# A nanobody against a UPF0231 family protein

An aspartate sits at the end of a loop on the target, a UPF0231 family protein from Oceanospirillaceae, offering its carboxylate to hydrogen-bond donors. Beyond it lie a glutamine-rich strand and a patch of leucines. The binder is a nanobody, numbered sequentially along its chain. All structures and binding effects here are computed, not measured.

Target: MDYRFFYNERQLPCARLSMDHEAFGLWLTDELGADTEQLSRLLQAITSLEQGQQTDFQWQGRDFLLRLTRDDAEVIALVLLQDHSLEELEGEDLEFYDAESFAACGLDDFKELLSEWQEFLLD

Starting nanobody: EVQLQASGGGFVQPGGSLRLSCAASGYNLSFFSMGWFRQAPGKEREFVSAISWTSDKTTYYADSVKGRFTISRDNSKNTVYLQMNSLRAEDTATYYCAPVIIVAPDITPDNVQYWGQGTQVTVSS

In the starting model, the binder's Ser33, Ser52 and Trp53 hydrogen-bond to that aspartate, target Asp56. CDR1 covers the leucines, while CDR3 lies along target Phe57 to Gln60.

## 1. N28G

N28G leaves predicted binding about the same. In CDR1, Asn28 makes a backbone hydrogen bond with target Leu81 and rests against target Leu86; glycine only grazes target Leu81 and His84. Binder Phe31 picks up Leu86 while leaving target Arg67 and Ile76, which may partly compensate.

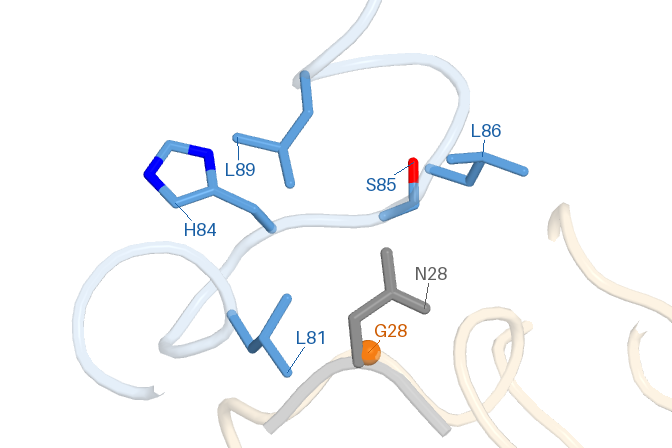
N28G near target Leu81, His84 and Leu86, with the old side chain gray, the new one orange and target residues blue. Only one of the repeated predictions is pictured each time, with dashes for its possible hydrogen bonds; some don't hold up in repeat predictions, and the text doesn't count them.

## 2. S30Y

With S30Y, predicted binding is weaker. Ser30 of CDR1 lies against target Leu86, and the tyrosine variant has no reliable pose. The ring may be too bulky here.

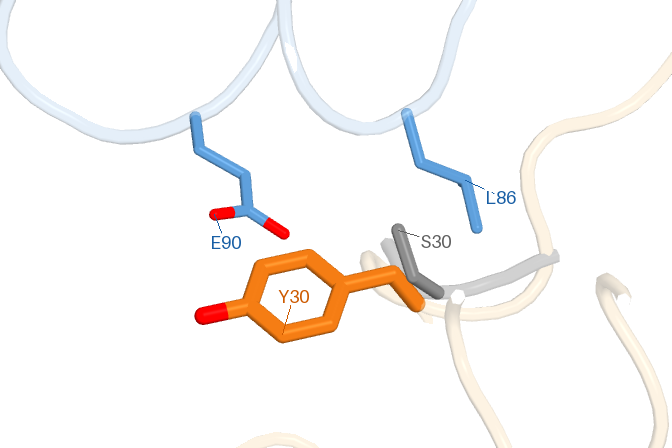
S30Y beside target Leu86 and Glu90.

## 3. K57G

K57G makes little difference to predicted binding. Neither residue at this CDR2 position steadily touches the target, so the lysine's charge appears dispensable, although binder Phe31 slips off target Arg67.

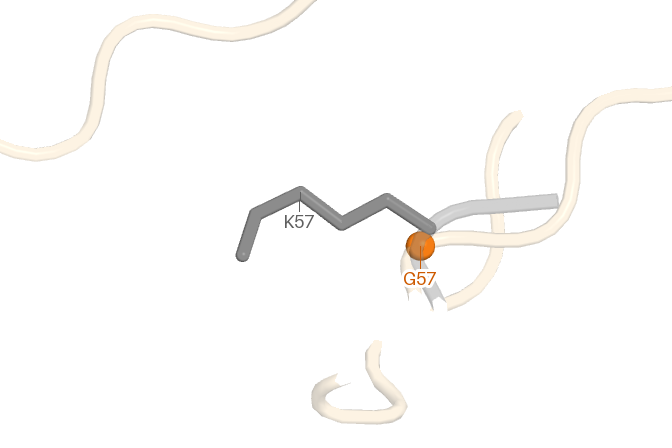
K57G, with no target residue close enough to draw.

## 4. F31V

Predicted binding is weaker after F31V. The CDR1 phenylalanine lies against target Arg67, Ile76, Leu81 and Leu89, while the valine variant cannot be placed with confidence. Valine is also hydrophobic, but its short, branched shape may suit this loop poorly.

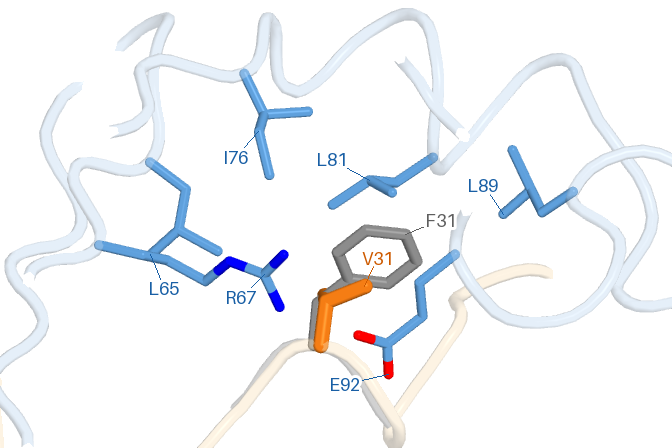
F31V among target Arg67, Ile76, Leu81 and Leu89.

## 5. S30T

S30T has no appreciable effect on predicted binding. Threonine keeps serine's contact with target Leu86, though binder Tyr114 loses its packing against target Gln60. An extra methyl seems to fit where a ring does not.

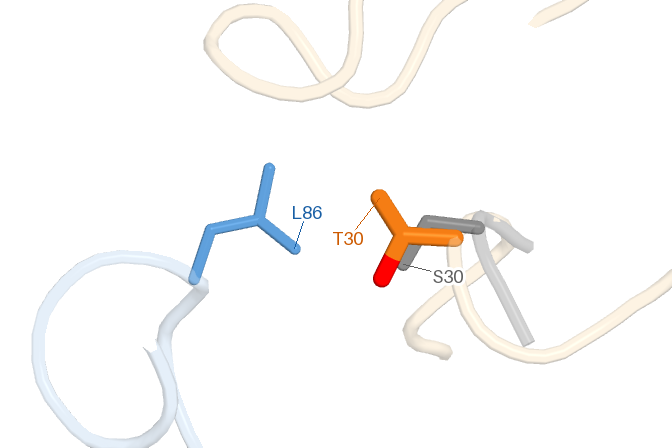
S30T next to target Leu86.

## 6. W53Q+Y114I

The pair W53Q+Y114I gives weaker predicted binding. Trp53 in CDR2 hydrogen-bonds to target Asp56 and spreads over target Arg67 and Thr69, while Tyr114 in CDR3 meets target Gln60. With both rings gone there is no dependable pose, and the two effects cannot be separated.

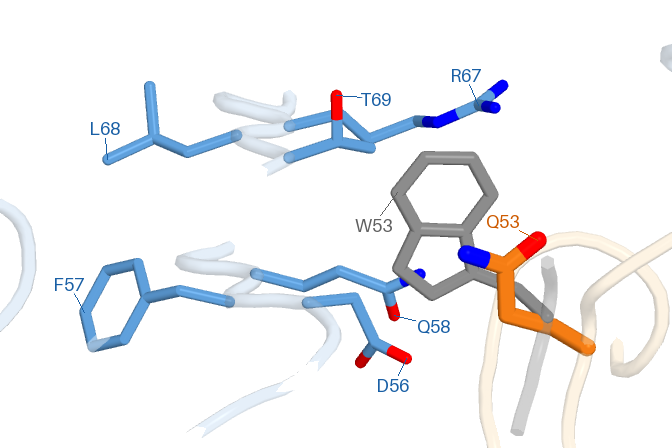
W53Q near target Asp56, Arg67 and Thr69.

## 7. W53E

For W53E, predicted binding is weaker. No convincing pose emerges. Like glutamine, glutamate lacks the broad indole face that covers target Arg67 and Thr69, a plausible common cause. It would also bring negative charge near target Asp56.

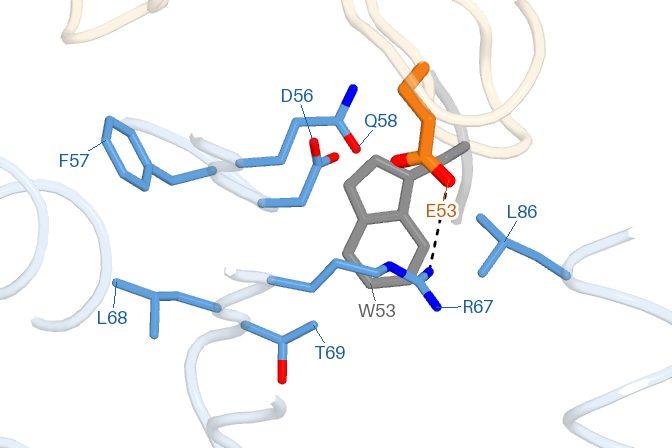
W53E near target Asp56, Arg67 and Thr69.

## 8. V100Q

V100Q makes predicted binding stronger and becomes the running best. Both residues at this CDR3 position merely brush target Gln58. In CDR1, Phe32 gains target Leu78 and leaves Gln58, while Phe31 stops packing against target Arg67 and Ile76. These shifts do not clearly explain the gain.

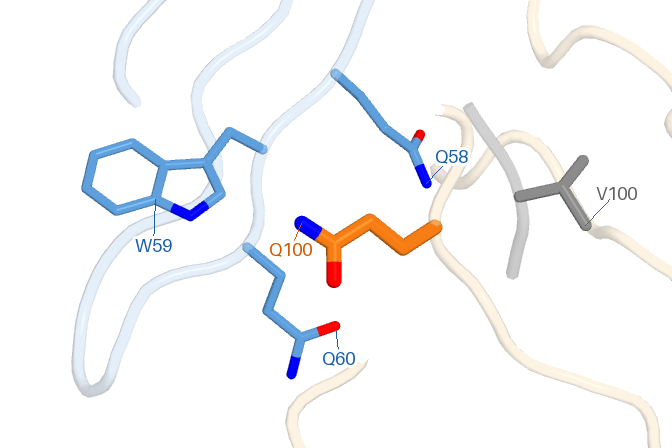
V100Q alongside target Gln58, Trp59 and Gln60.

## 9. F31G

Predicted binding holds about level with F31G. Phe31 now touches target Leu81 and Leu89 and makes a backbone hydrogen bond to target Arg67; glycine keeps only that bond. The ring is therefore expendable in this background, and valine's trouble may come from branching close to the backbone.

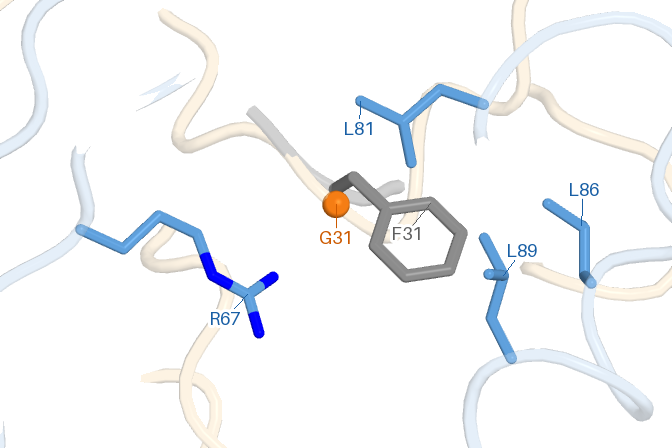
F31G near target Arg67, Leu81 and Leu89.

## 10. P99H+Q100N

P99H+Q100N leaves predicted binding weaker. The old CDR3 pair only skims the target strand. His99 still grazes target Gln60, while Asn100 and binder Trp53 gain hydrogen bonds to target Gln58, and CDR3 adds contacts with target Gln54 and Phe57. However, binder Phe32 leaves target Leu78, and binder Ser33 loses its bond to target Asp56. Those losses may outweigh the gains, though neither replacement can be singled out.

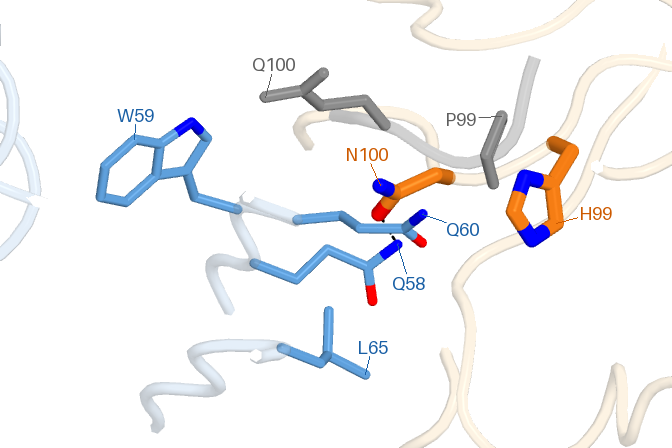
P99H and Q100N beside target Gln58, Trp59 and Gln60.

## 11. F31V+Y114K

Under F31V+Y114K, predicted binding is weaker. Binder Phe31 engages target Arg67, Leu81 and Leu89, whereas Tyr114 hardly reaches target Gln60. The variant's pose is uncertain. Valine's earlier result makes it a suspect, but lysine may contribute.

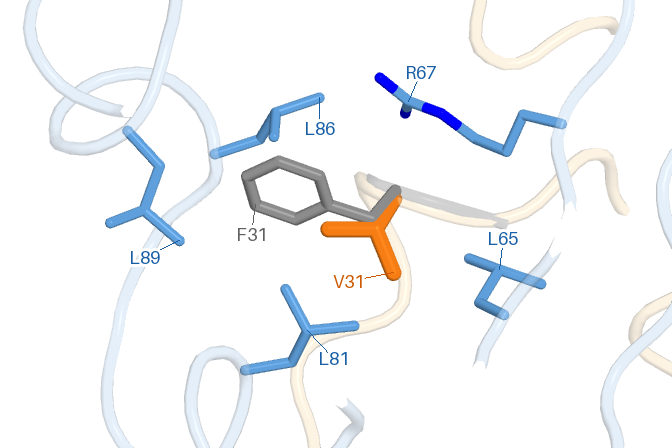
F31V near target Arg67, Leu81 and Leu89.

## 12. F31V+T54K

Predicted binding is much weaker with F31V+T54K. Alongside the Phe31 replacement, a long cation takes the place of CDR2's Thr54, which rests on target Asp56. A salt bridge is conceivable, but no trustworthy pose appears. The larger drop hints that lysine adds a cost, although it is never tested alone.

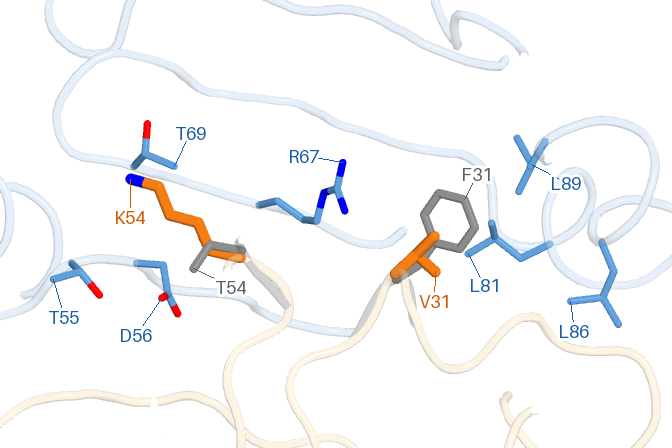
F31V and T54K near target Asp56, Arg67 and Leu81.

## 13. V103S

V103S scarcely changes predicted binding. Val103 of CDR3 leans on target Phe57, while serine only brushes it and target Gln54. This hydrophobic contact seems to contribute little.

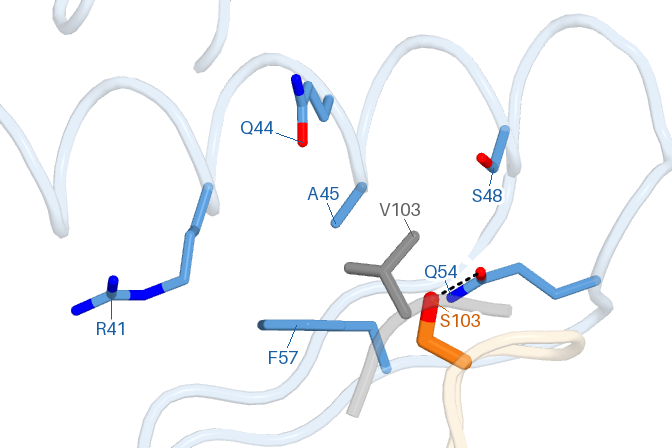
V103S near target Gln54 and Phe57.

## 14. I101G

With I101G, predicted binding is stronger, and the replacement joins V100Q in the running best. Ile101 makes only glancing contact with target Asp56, Phe57 and Gln58, and glycine just reaches Gln58. No new contact accounts for the gain; perhaps glycine lets CDR3 bend more comfortably.

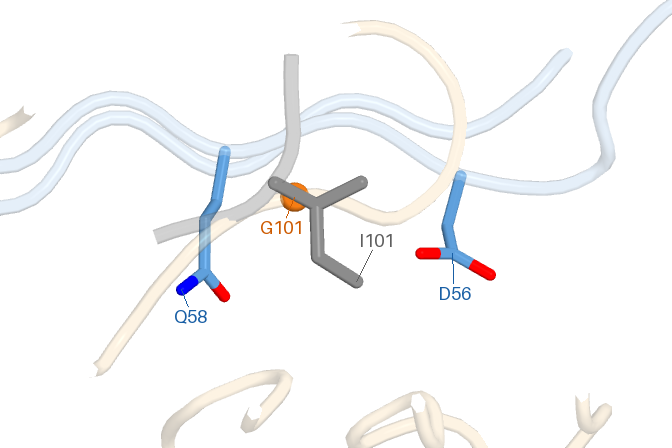
I101G beside target Asp56 and Gln58.

## 15. S33W

S33W makes predicted binding much weaker. Ser33 in CDR1 hydrogen-bonds to target Asp56 and, through the backbone, to target Gln58. The tryptophan variant finds no credible pose, probably because an indole cannot fit where the small hydroxyl sits.

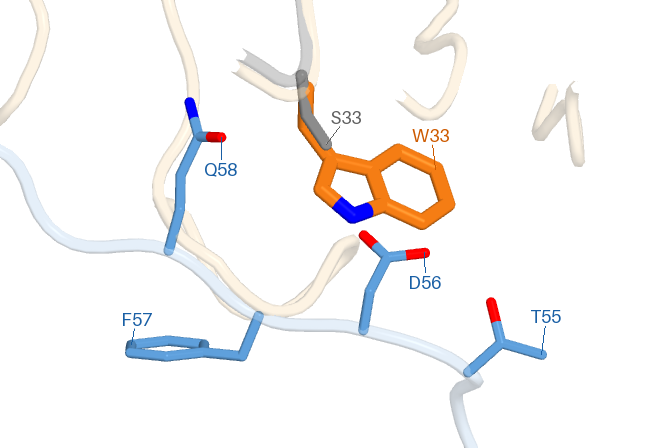
S33W laid onto the earlier design's pose, near target Asp56 and Gln58.

## 16. F32S

After F32S, predicted binding is much weaker. Phe32 of CDR1 nestles against target Leu65, Leu78 and Leu81, whereas serine only skims Leu65 and nearby glutamines. Binder Tyr27 gains a hydrogen bond to target Gln60, but binder Gly26 loses its backbone bond with target Asp83. The leucine patch seems to need a large hydrophobic partner.

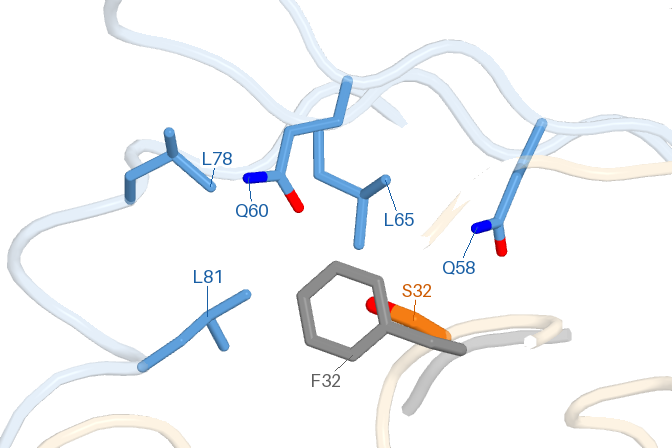
F32S facing target Leu65, Leu78 and Leu81.

## 17. I102Y+P109N

I102Y+P109N gives much stronger predicted binding, and both CDR3 replacements enter the running best. Ile102 barely reaches target Asp56, but Tyr102 lies against target Gln54 and makes a backbone hydrogen bond to it. Asn109 meets target Phe57, where proline had no steady contact.

Elsewhere, binder Tyr60 settles against target Gln54, binder Thr58 hydrogen-bonds to target Thr55, and binder Ser52 takes over from Thr54 against target Asp56. A broader hold on this loop plausibly explains the gain, but the credit belongs to the pair.

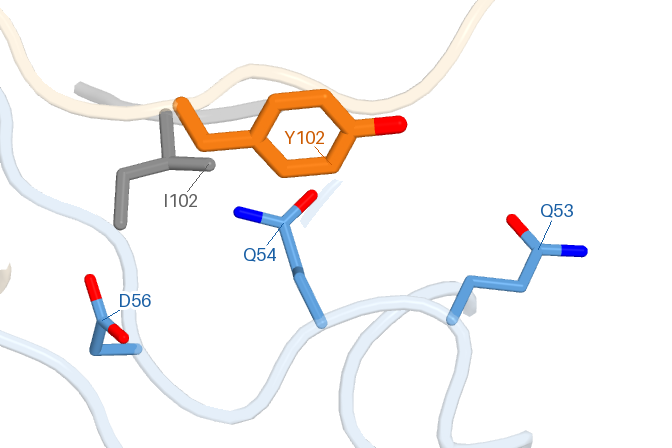
I102Y near target Gln53, Gln54 and Asp56.

## 18. P99S

Predicted binding becomes much weaker with P99S. Pro99 now makes a backbone hydrogen bond to target Gln58, and serine also bonds to that residue. Binder Gln100 adds a bond there, and binder Ser52 and Thr54 rearrange around target Asp56. Yet binder Phe32 leaves target Leu78, as in the histidine-containing variant, and binder Thr58 releases target Thr55. Proline's rigidity may keep the neighboring loops in register.

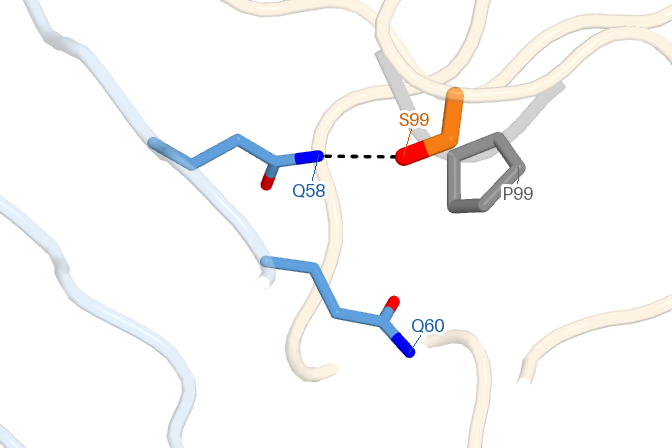
P99S beside target Gln58 and Gln60.

## What this target wants

The best design overall carries V100Q+I101G+I102Y+P109N. Its modelled interface is confident, and its predicted binding is much stronger than the starting nanobody's.

Final nanobody: EVQLQASGGGFVQPGGSLRLSCAASGYNLSFFSMGWFRQAPGKEREFVSAISWTSDKTTYYADSVKGRFTISRDNSKNTVYLQMNSLRAEDTATYYCAPQGYVAPDITNDNVQYWGQGTQVTVSS

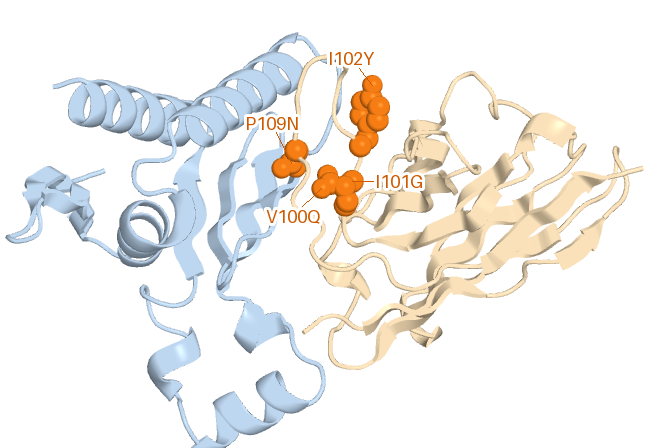
The final complex, with the target pale blue, the binder pale orange and side chains that differ from the start as orange spheres.

The predictions favor three anchors in CDR1 and CDR2: a large hydrophobic ring at binder position 32 against target Leu65, Leu78 and Leu81; a small hydrogen-bond donor at 33 for target Asp56; and tryptophan at 53 across target Arg67 and Thr69. Backbone bonds from binder Gly26 and Asn28 to target Asp83 and Leu81 accompany them.

In CDR3, they favor proline at 99, glutamine at 100 and glycine at 101, with Tyr102 and Asn109 together reaching target Gln54 and Phe57. In the final model, this loop also extends to the target helix at Arg41, Gln44 and Ala45.

The predictions argue against bulky rings at binder positions 30 and 33, valine at 31, serine at 32 or 99, and glutamate at 53. Positions 28, 57 and 103 tolerate smaller residues, as does 31 with glycine. Extra hydrogen bonds to target Gln58 are no advantage in these models when Phe32 loses part of its seat on the leucines.